# Fitting a minibinder to a UspA domain

The surface this binder covers is an exposed β-strand edge, a neighbouring patch of hydrophobic helical side chains, and the polar loops around them. It belongs to a UspA domain-containing protein from Halobacteria. Every structure and binding verdict here comes from computation, with no experiment behind it.

Target sequence: MADLLERVVVPVASEDDAETSARALARQSYGEAVFVHVVEKAGGAPDKAGVEQRELEAEEMFEAARAVLGDVETDIYYGTDVVETIFDAAEDVDASAVVVVPRGGNRLVQMVTGDVALRLVTRNDRPVVVLPADEDGEDSEDVT

Starting minibinder, 64 residues: NYIIFPGKSSDPDLKKLLIKRLAEAFKDEKEIDYLVIDFKGLKTKDDVKKYAKEIVKEYEKRKQ

The two are predicted to dock like this:
């Protein structure tokens, strides 16, 4: 049987995003995860000082993910289109899926208001899995 | 509790329309259970309307 979460690419855009995604993934049974941050190239001409700053920010994001999951693969990709670059990363590692974790309540509503998430699920040719965010862990004992 | 988009080809505008319809239909759901959204070769806006209704109907049956 194919394992949908055997190898997942997890795109992250901030430290909060990385922590949220890592916490959501930690609740799942997955094989391997590659956390990816895309550094956008402005207009095709590289801004070297800006790129170095973005790379430092990416490492902070990856440390946030590691604080939750421990040792995970991380990588920085470069491109002019964030969504296209995320798909390139997924192809490079032969991902079984791309994982997206919208923050906040209703995941479908959050996807409609988010540009990247909506583009990921309308332009993909491999599975995209939308996980629920971890609402601060043990937030409730549901049914009594 | 995954929402899965398998990645089948269809017109991106029709895919966006379907997702917007589902978001509206599920807007009051606090927690969406397991759901697979396969775009099934959508070709027209009528296809989107029919498929959105099927997804909602199938989901409501599982909640029963």

The binder's first strand pairs with the target's strand, while its first helix lies across the hydrophobic patch. Each candidate is made from the best design so far, called the working design, and compared with it.

## The paired strand and the nearby helix

What does P6L do in the binder's first strand?

Prediction: The modelled interaction gets stronger, and P6L is kept. Binder Pro6 only grazes the target, whereas leucine rests against target Pro127, probably offering more hydrophobic surface. Binder Ile19 and Phe39 also reach target Val121, although binder Phe5 loses a hydrogen bond.

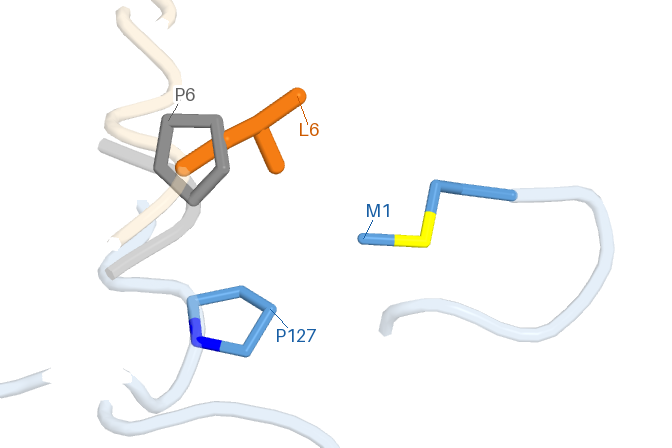
P6L beside target Met1 and Pro127, with the old side chain gray, the new one orange and target residues blue. These views use one predicted model apiece and draw its polar contacts as dashes; some don't hold up in repeat predictions, and the text doesn't count them.

How does Y2P fare, just ahead of that strand?

Prediction: This candidate is a far better predicted binder and becomes the working design. Tyrosine's contacts with target Gln28, Val129 and Leu131 give way to proline against target Met1, and binder Lys15 gains a hydrogen bond to the backbone of target Val121. That trade hardly explains so large a gain; proline's rigidity may help position the strand.

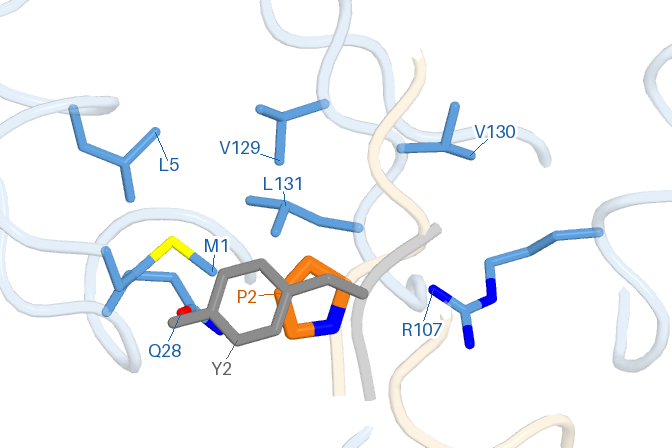
Y2P among target residues including Met1, Gln28, Val129 and Leu131.

What happens when I3Q puts a polar side chain on the strand?

Prediction: The change is predicted to be harmful, so binder Ile3 stays. Glutamine keeps the backbone pairing with target Val130 and hydrogen-bonds to target Arg107, but gives up isoleucine's packing against Arg107 and Leu108. The polar contact seems a poor substitute.

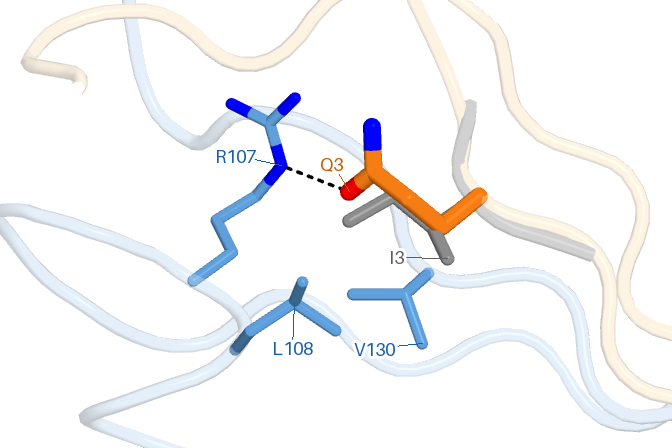
I3Q with target Arg107, Leu108 and Val130.

And I3Q+K16N, which also alters the first helix?

Prediction: The modelled interaction gets much weaker, and both changes are dropped. Binder Gln3 again misses target Leu108, while the short Asn16 only brushes target Leu118, where lysine's long chain rests. Since I3Q alone costs less, K16N probably adds harm.

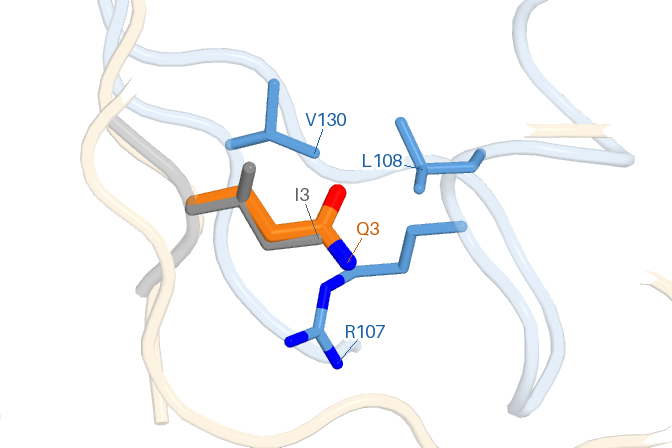
The I3Q part of the pair, with target Arg107, Leu108 and Val130.

## The polar rim

What does K15L do on the first helix?

Prediction: It is predicted to be very damaging. Binder Lys15 forms a salt bridge with target Asp125 and hydrogen-bonds to the backbone of target Val121 and Asn124. Leucine, with no charged amine, keeps only the packing against target Thr122. Lysine stays.

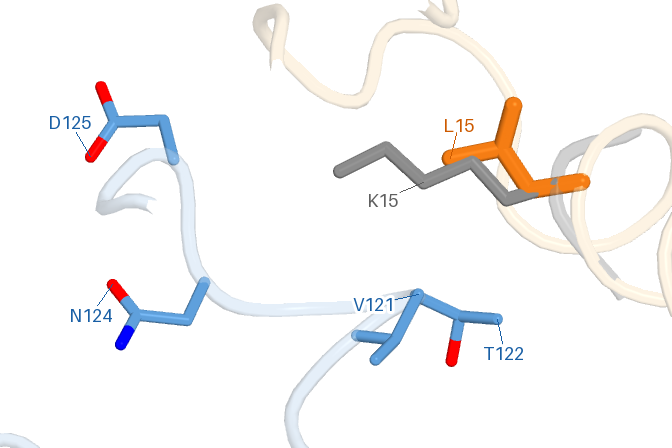
K15L facing target Val121, Thr122, Asn124 and Asp125.

How about N1L, at the binder's amino terminus?

Prediction: This is a much poorer predicted binder and is set aside. The backbone hydrogen bond to target Arg107 survives, but asparagine's hydrogen bond and packing with target Asp136 disappear. A hydrophobic side chain likely suits this acidic neighbour poorly.

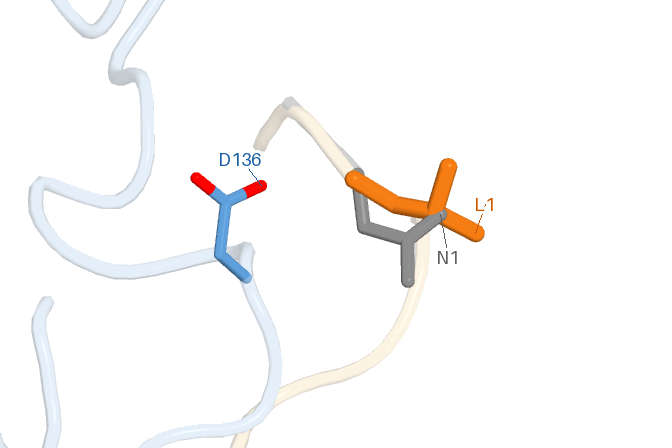
N1L beside target Asp136.

What if K15T supplies a small polar side chain?

Prediction: Predicted binding is much weaker, so lysine remains. Threonine touches target Val121 and Thr122 but makes neither the salt bridge nor the hydrogen bonds, and binder Lys8 loses contact with target Asp125. Together with K15L, this suggests that the position needs both reach and positive charge.

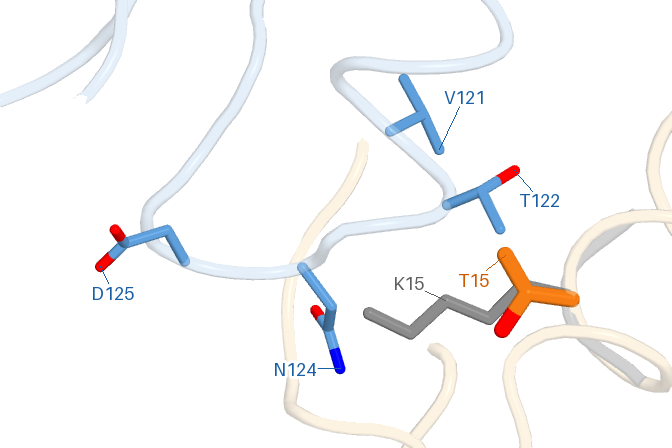
K15T with target Val121, Thr122, Asn124 and Asp125.

What follows from E31L, in the loop after the first helix?

Prediction: The modelled interaction gets weaker, and the change is discarded. Binder Glu31 hydrogen-bonds to the backbone of target Gly137, which leucine's side chain cannot do, and leucine finds no lasting contact instead. Binder Lys15 also loses its bond to target Val121.

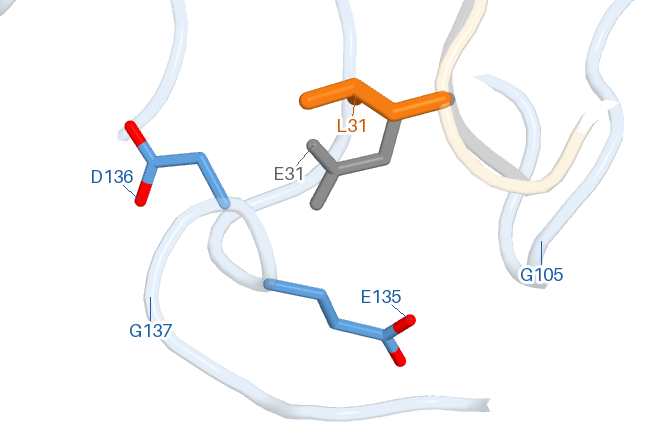
E31L near target Gly105, Glu135, Asp136 and Gly137.

## In and around the hydrophobic centre

How does the strand respond to the smaller side chain of I3V?

Prediction: The candidate is a poorer predicted binder and is dropped. Valine preserves the pairing with target Val130 but, one carbon smaller, no longer packs against target Arg107 and Leu108. Hydrogen bonds shift elsewhere, and binder Lys15 loses its salt bridge.

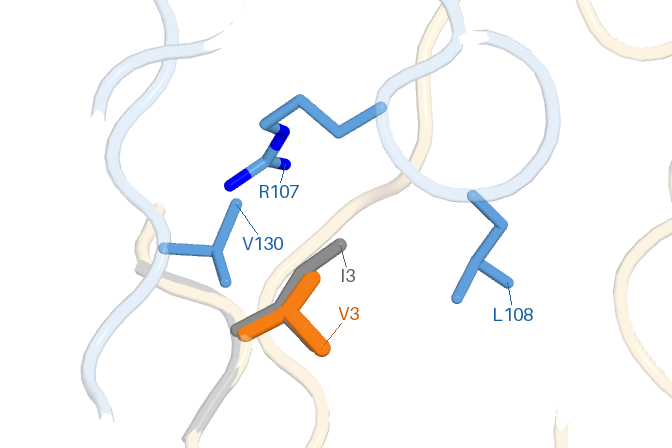
I3V beside target Arg107, Leu108 and Val130.

And to the larger side chain of I3F?

Prediction: Predicted binding is far weaker, so isoleucine stays. Phenylalanine keeps isoleucine's contacts and adds packing against target Val130, though binder Lys15 loses its bond to target Val121. The contacts alone do not explain the drop, but the three replacements together suggest a site suited to isoleucine's size and shape.

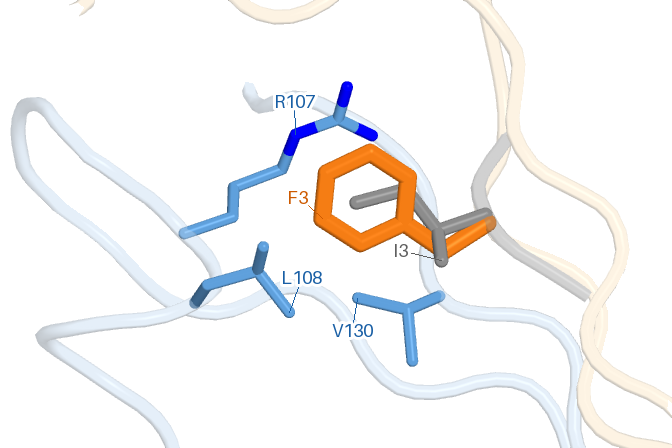
I3F with target Arg107, Leu108 and Val130.

What does L22Y do, further along the first helix?

Prediction: It is predicted to be very harmful and is not kept. Leucine and tyrosine both merely skim target Leu108, so the interface offers no explanation. The larger ring might disturb the binder's own packing.

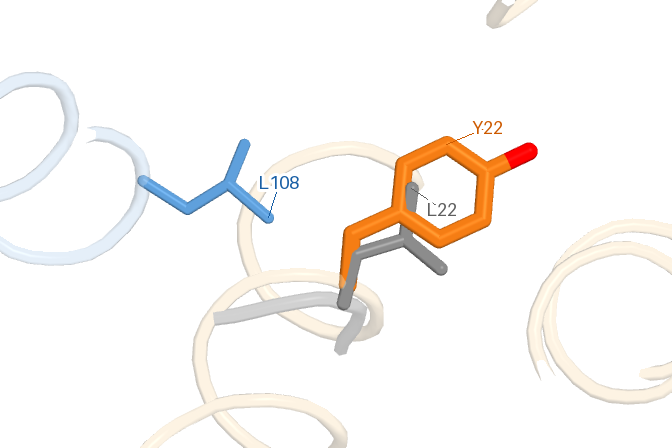
L22Y near target Leu108.

What happens when L6P restores the strand's original proline?

Prediction: The modelled interaction gets far weaker, and binder Leu6 stays. Packing against target Pro127 fades, and binder Ile4 loses target Val129. This agrees with P6L: leucine seems to pack better, and proline may also distort the strand.

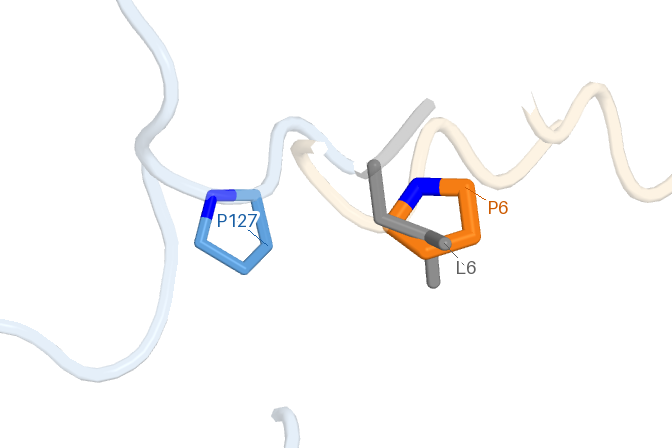
L6P beside target Pro127.

## The helix face and outlying positions

How does Y34E+R62E fare, placing acids in a binder loop and the second helix?

Prediction: This is a far poorer predicted binder, and neither change is kept. In the working design, Tyr34 only grazes target Met1 and Arg62 has no stable target contact. The candidate cannot be placed reliably on the target, so its contacts are unknown and neither change can be singled out.

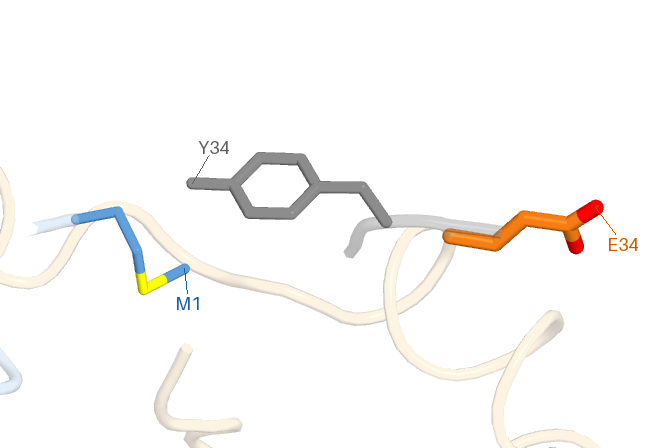
Y34E near target Met1, with the candidate laid onto the earlier design's pose.

What does P12E+K16R+K20Y do along the first helix?

Prediction: The combination is predicted to be advantageous, and all three changes carry forward. Binder Glu12 keeps proline's contact with target Thr122 and adds the oppositely charged Arg123. Binder Arg16 gives up target Leu118, but Tyr20 now spans both Leu118 and lysine's old partner, target Val112. Binder Lys15 loses its bond to target Val121. Charge matching and broader packing are plausible benefits, though no change is tested alone.

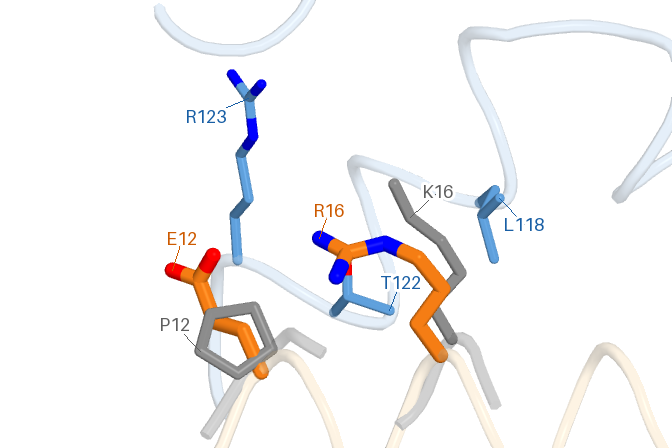
P12E and K16R with target Leu118, Thr122 and Arg123.

What if L22K adds a charge to that helix?

Prediction: Predicted binding is much weaker, so binder Leu22 remains. Its light touch on target Leu108 disappears, and the binder sits differently on the target. As with L22Y, the leucine may matter mainly for supporting the binder's shape.

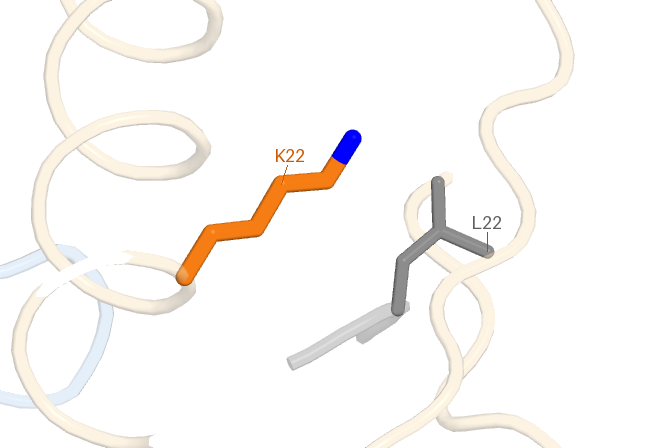
L22K with the earlier binder laid onto the candidate's pose and no target residue close enough to draw.

Does K63R, near the end of the second helix, make a difference?

Prediction: It is predicted to be harmless but brings no gain, so the working design stands. Neither side chain makes lasting contact with the target, which fits a neutral swap. Elsewhere, binder Arg16 approaches the like-charged target Arg123, and binder Glu12 leaves target Thr122.

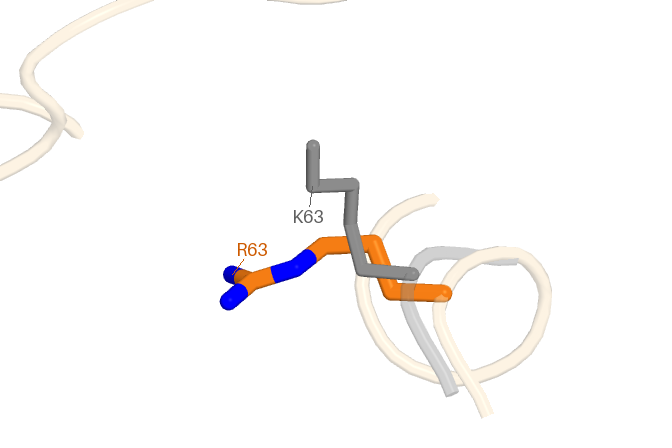
K63R, with no target residue near enough to show.

What comes of S9N+D33G, in two binder loops?

Prediction: Predicted binding is stronger, and both changes join the working design. Binder Asn9 makes the same backbone hydrogen bond to target Asp125 as serine, and Gly33, like aspartate, only brushes target Arg107. Binder Glu12 loses target Thr122, and Lys15 its bond to target Asn124. These contacts do not account for the gain, and neither change can take sole credit.

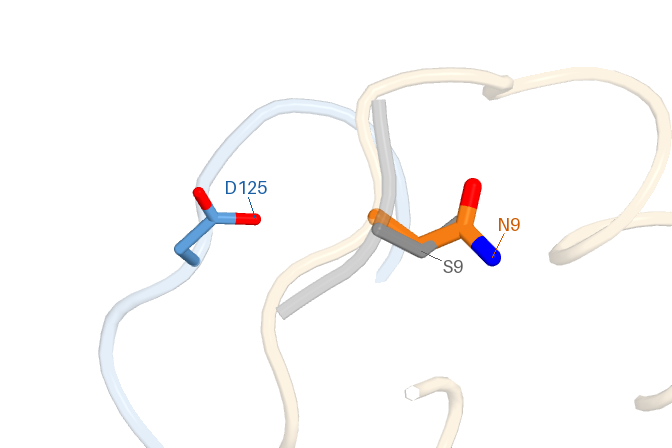
S9N beside target Asp125.

How does K8L+F26Y+L35Y fare, spanning a loop, the first helix and the second strand?

Prediction: The set is predicted to be highly damaging and is dropped. Binder Tyr26 keeps the backbone bond to target Asn106 but loses phenylalanine's packing against target Leu108, and Tyr35 loses leucine's faint contact there. Binder Leu8 still touches target Asp125, but that aspartate loses its bonds to binder Asn9 and Lys15. Either region could be responsible.

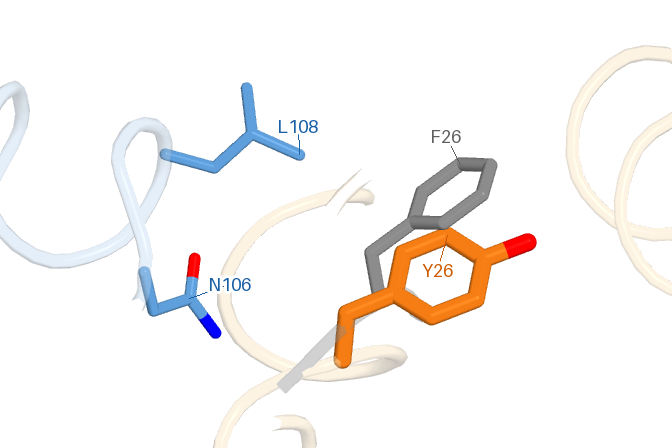
F26Y with target Asn106 and Leu108.

What does the charge reversal E12R do?

Prediction: It is predicted to be tolerated, with essentially no difference, and binder Glu12 stays. Arginine still lies against target Arg123 despite their like charges. Charge matching therefore seems to matter little here, which weakens it as an explanation for the earlier helix gain.

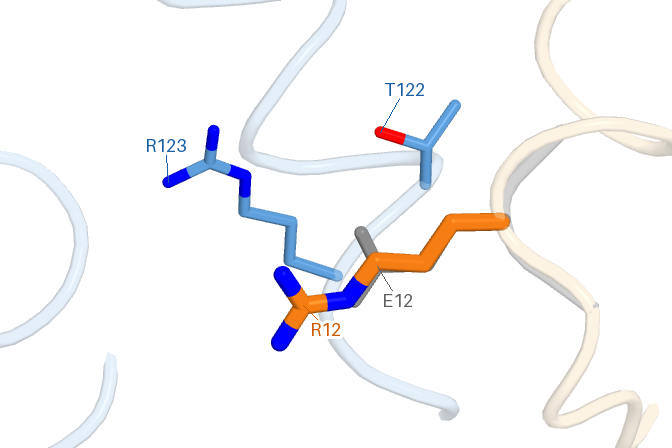
E12R with target Thr122 and Arg123.

## The whole interface

The best design carries Y2P+P6L+S9N+P12E+K16R+K20Y+D33G. It is a far better predicted binder than the start, and its interface is modelled with confidence.

Final sequence: NPIIFLGKNSDEDLKRLLIYRLAEAFKDEKEIGYLVIDFKGLKTKDDVKKYAKEIVKEYEKRKQ

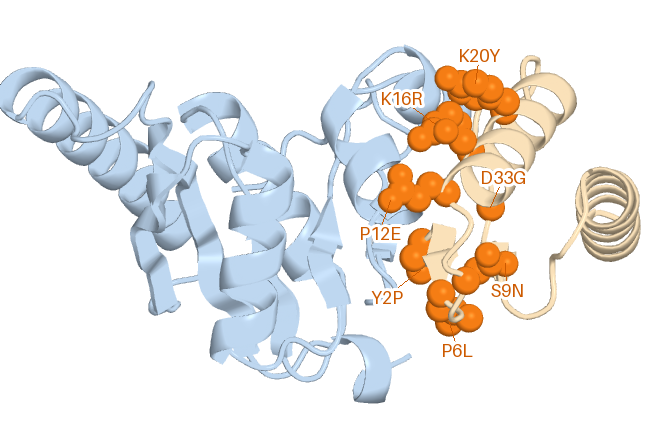
The final complex, with the target pale blue, the binder pale orange and side chains that differ from the start as orange spheres.

The predictions favor a binder that extends the target's sheet, with the backbones of binder Ile3 and Phe5 pairing with target Val130 and Val128. Along this stretch they prefer proline at position 2, isoleucine at 3 against target Arg107 and Leu108, and leucine at 6 against target Pro127.

Beside the strand, the favored design covers target Leu108, Met111, Val112, Leu118 and Val121 with nonpolar and aromatic side chains, including binder Phe5, Ile19, Tyr20, Ala23 and Phe26. At the rim, the predictions favor a long, positive side chain, binder Lys15, reaching target Asp125, and polar residues over leucine at binder positions 1 and 31. Position 12 accepts either charge, while P12E+K16R+K20Y and S9N+D33G are supported only as groups.

They argue against proline at binder position 6, a smaller, aromatic or polar residue at 3, a shorter uncharged one at 15, and probably asparagine at 16. They also favor leaving binder Leu22 in place, even though it scarcely meets the target.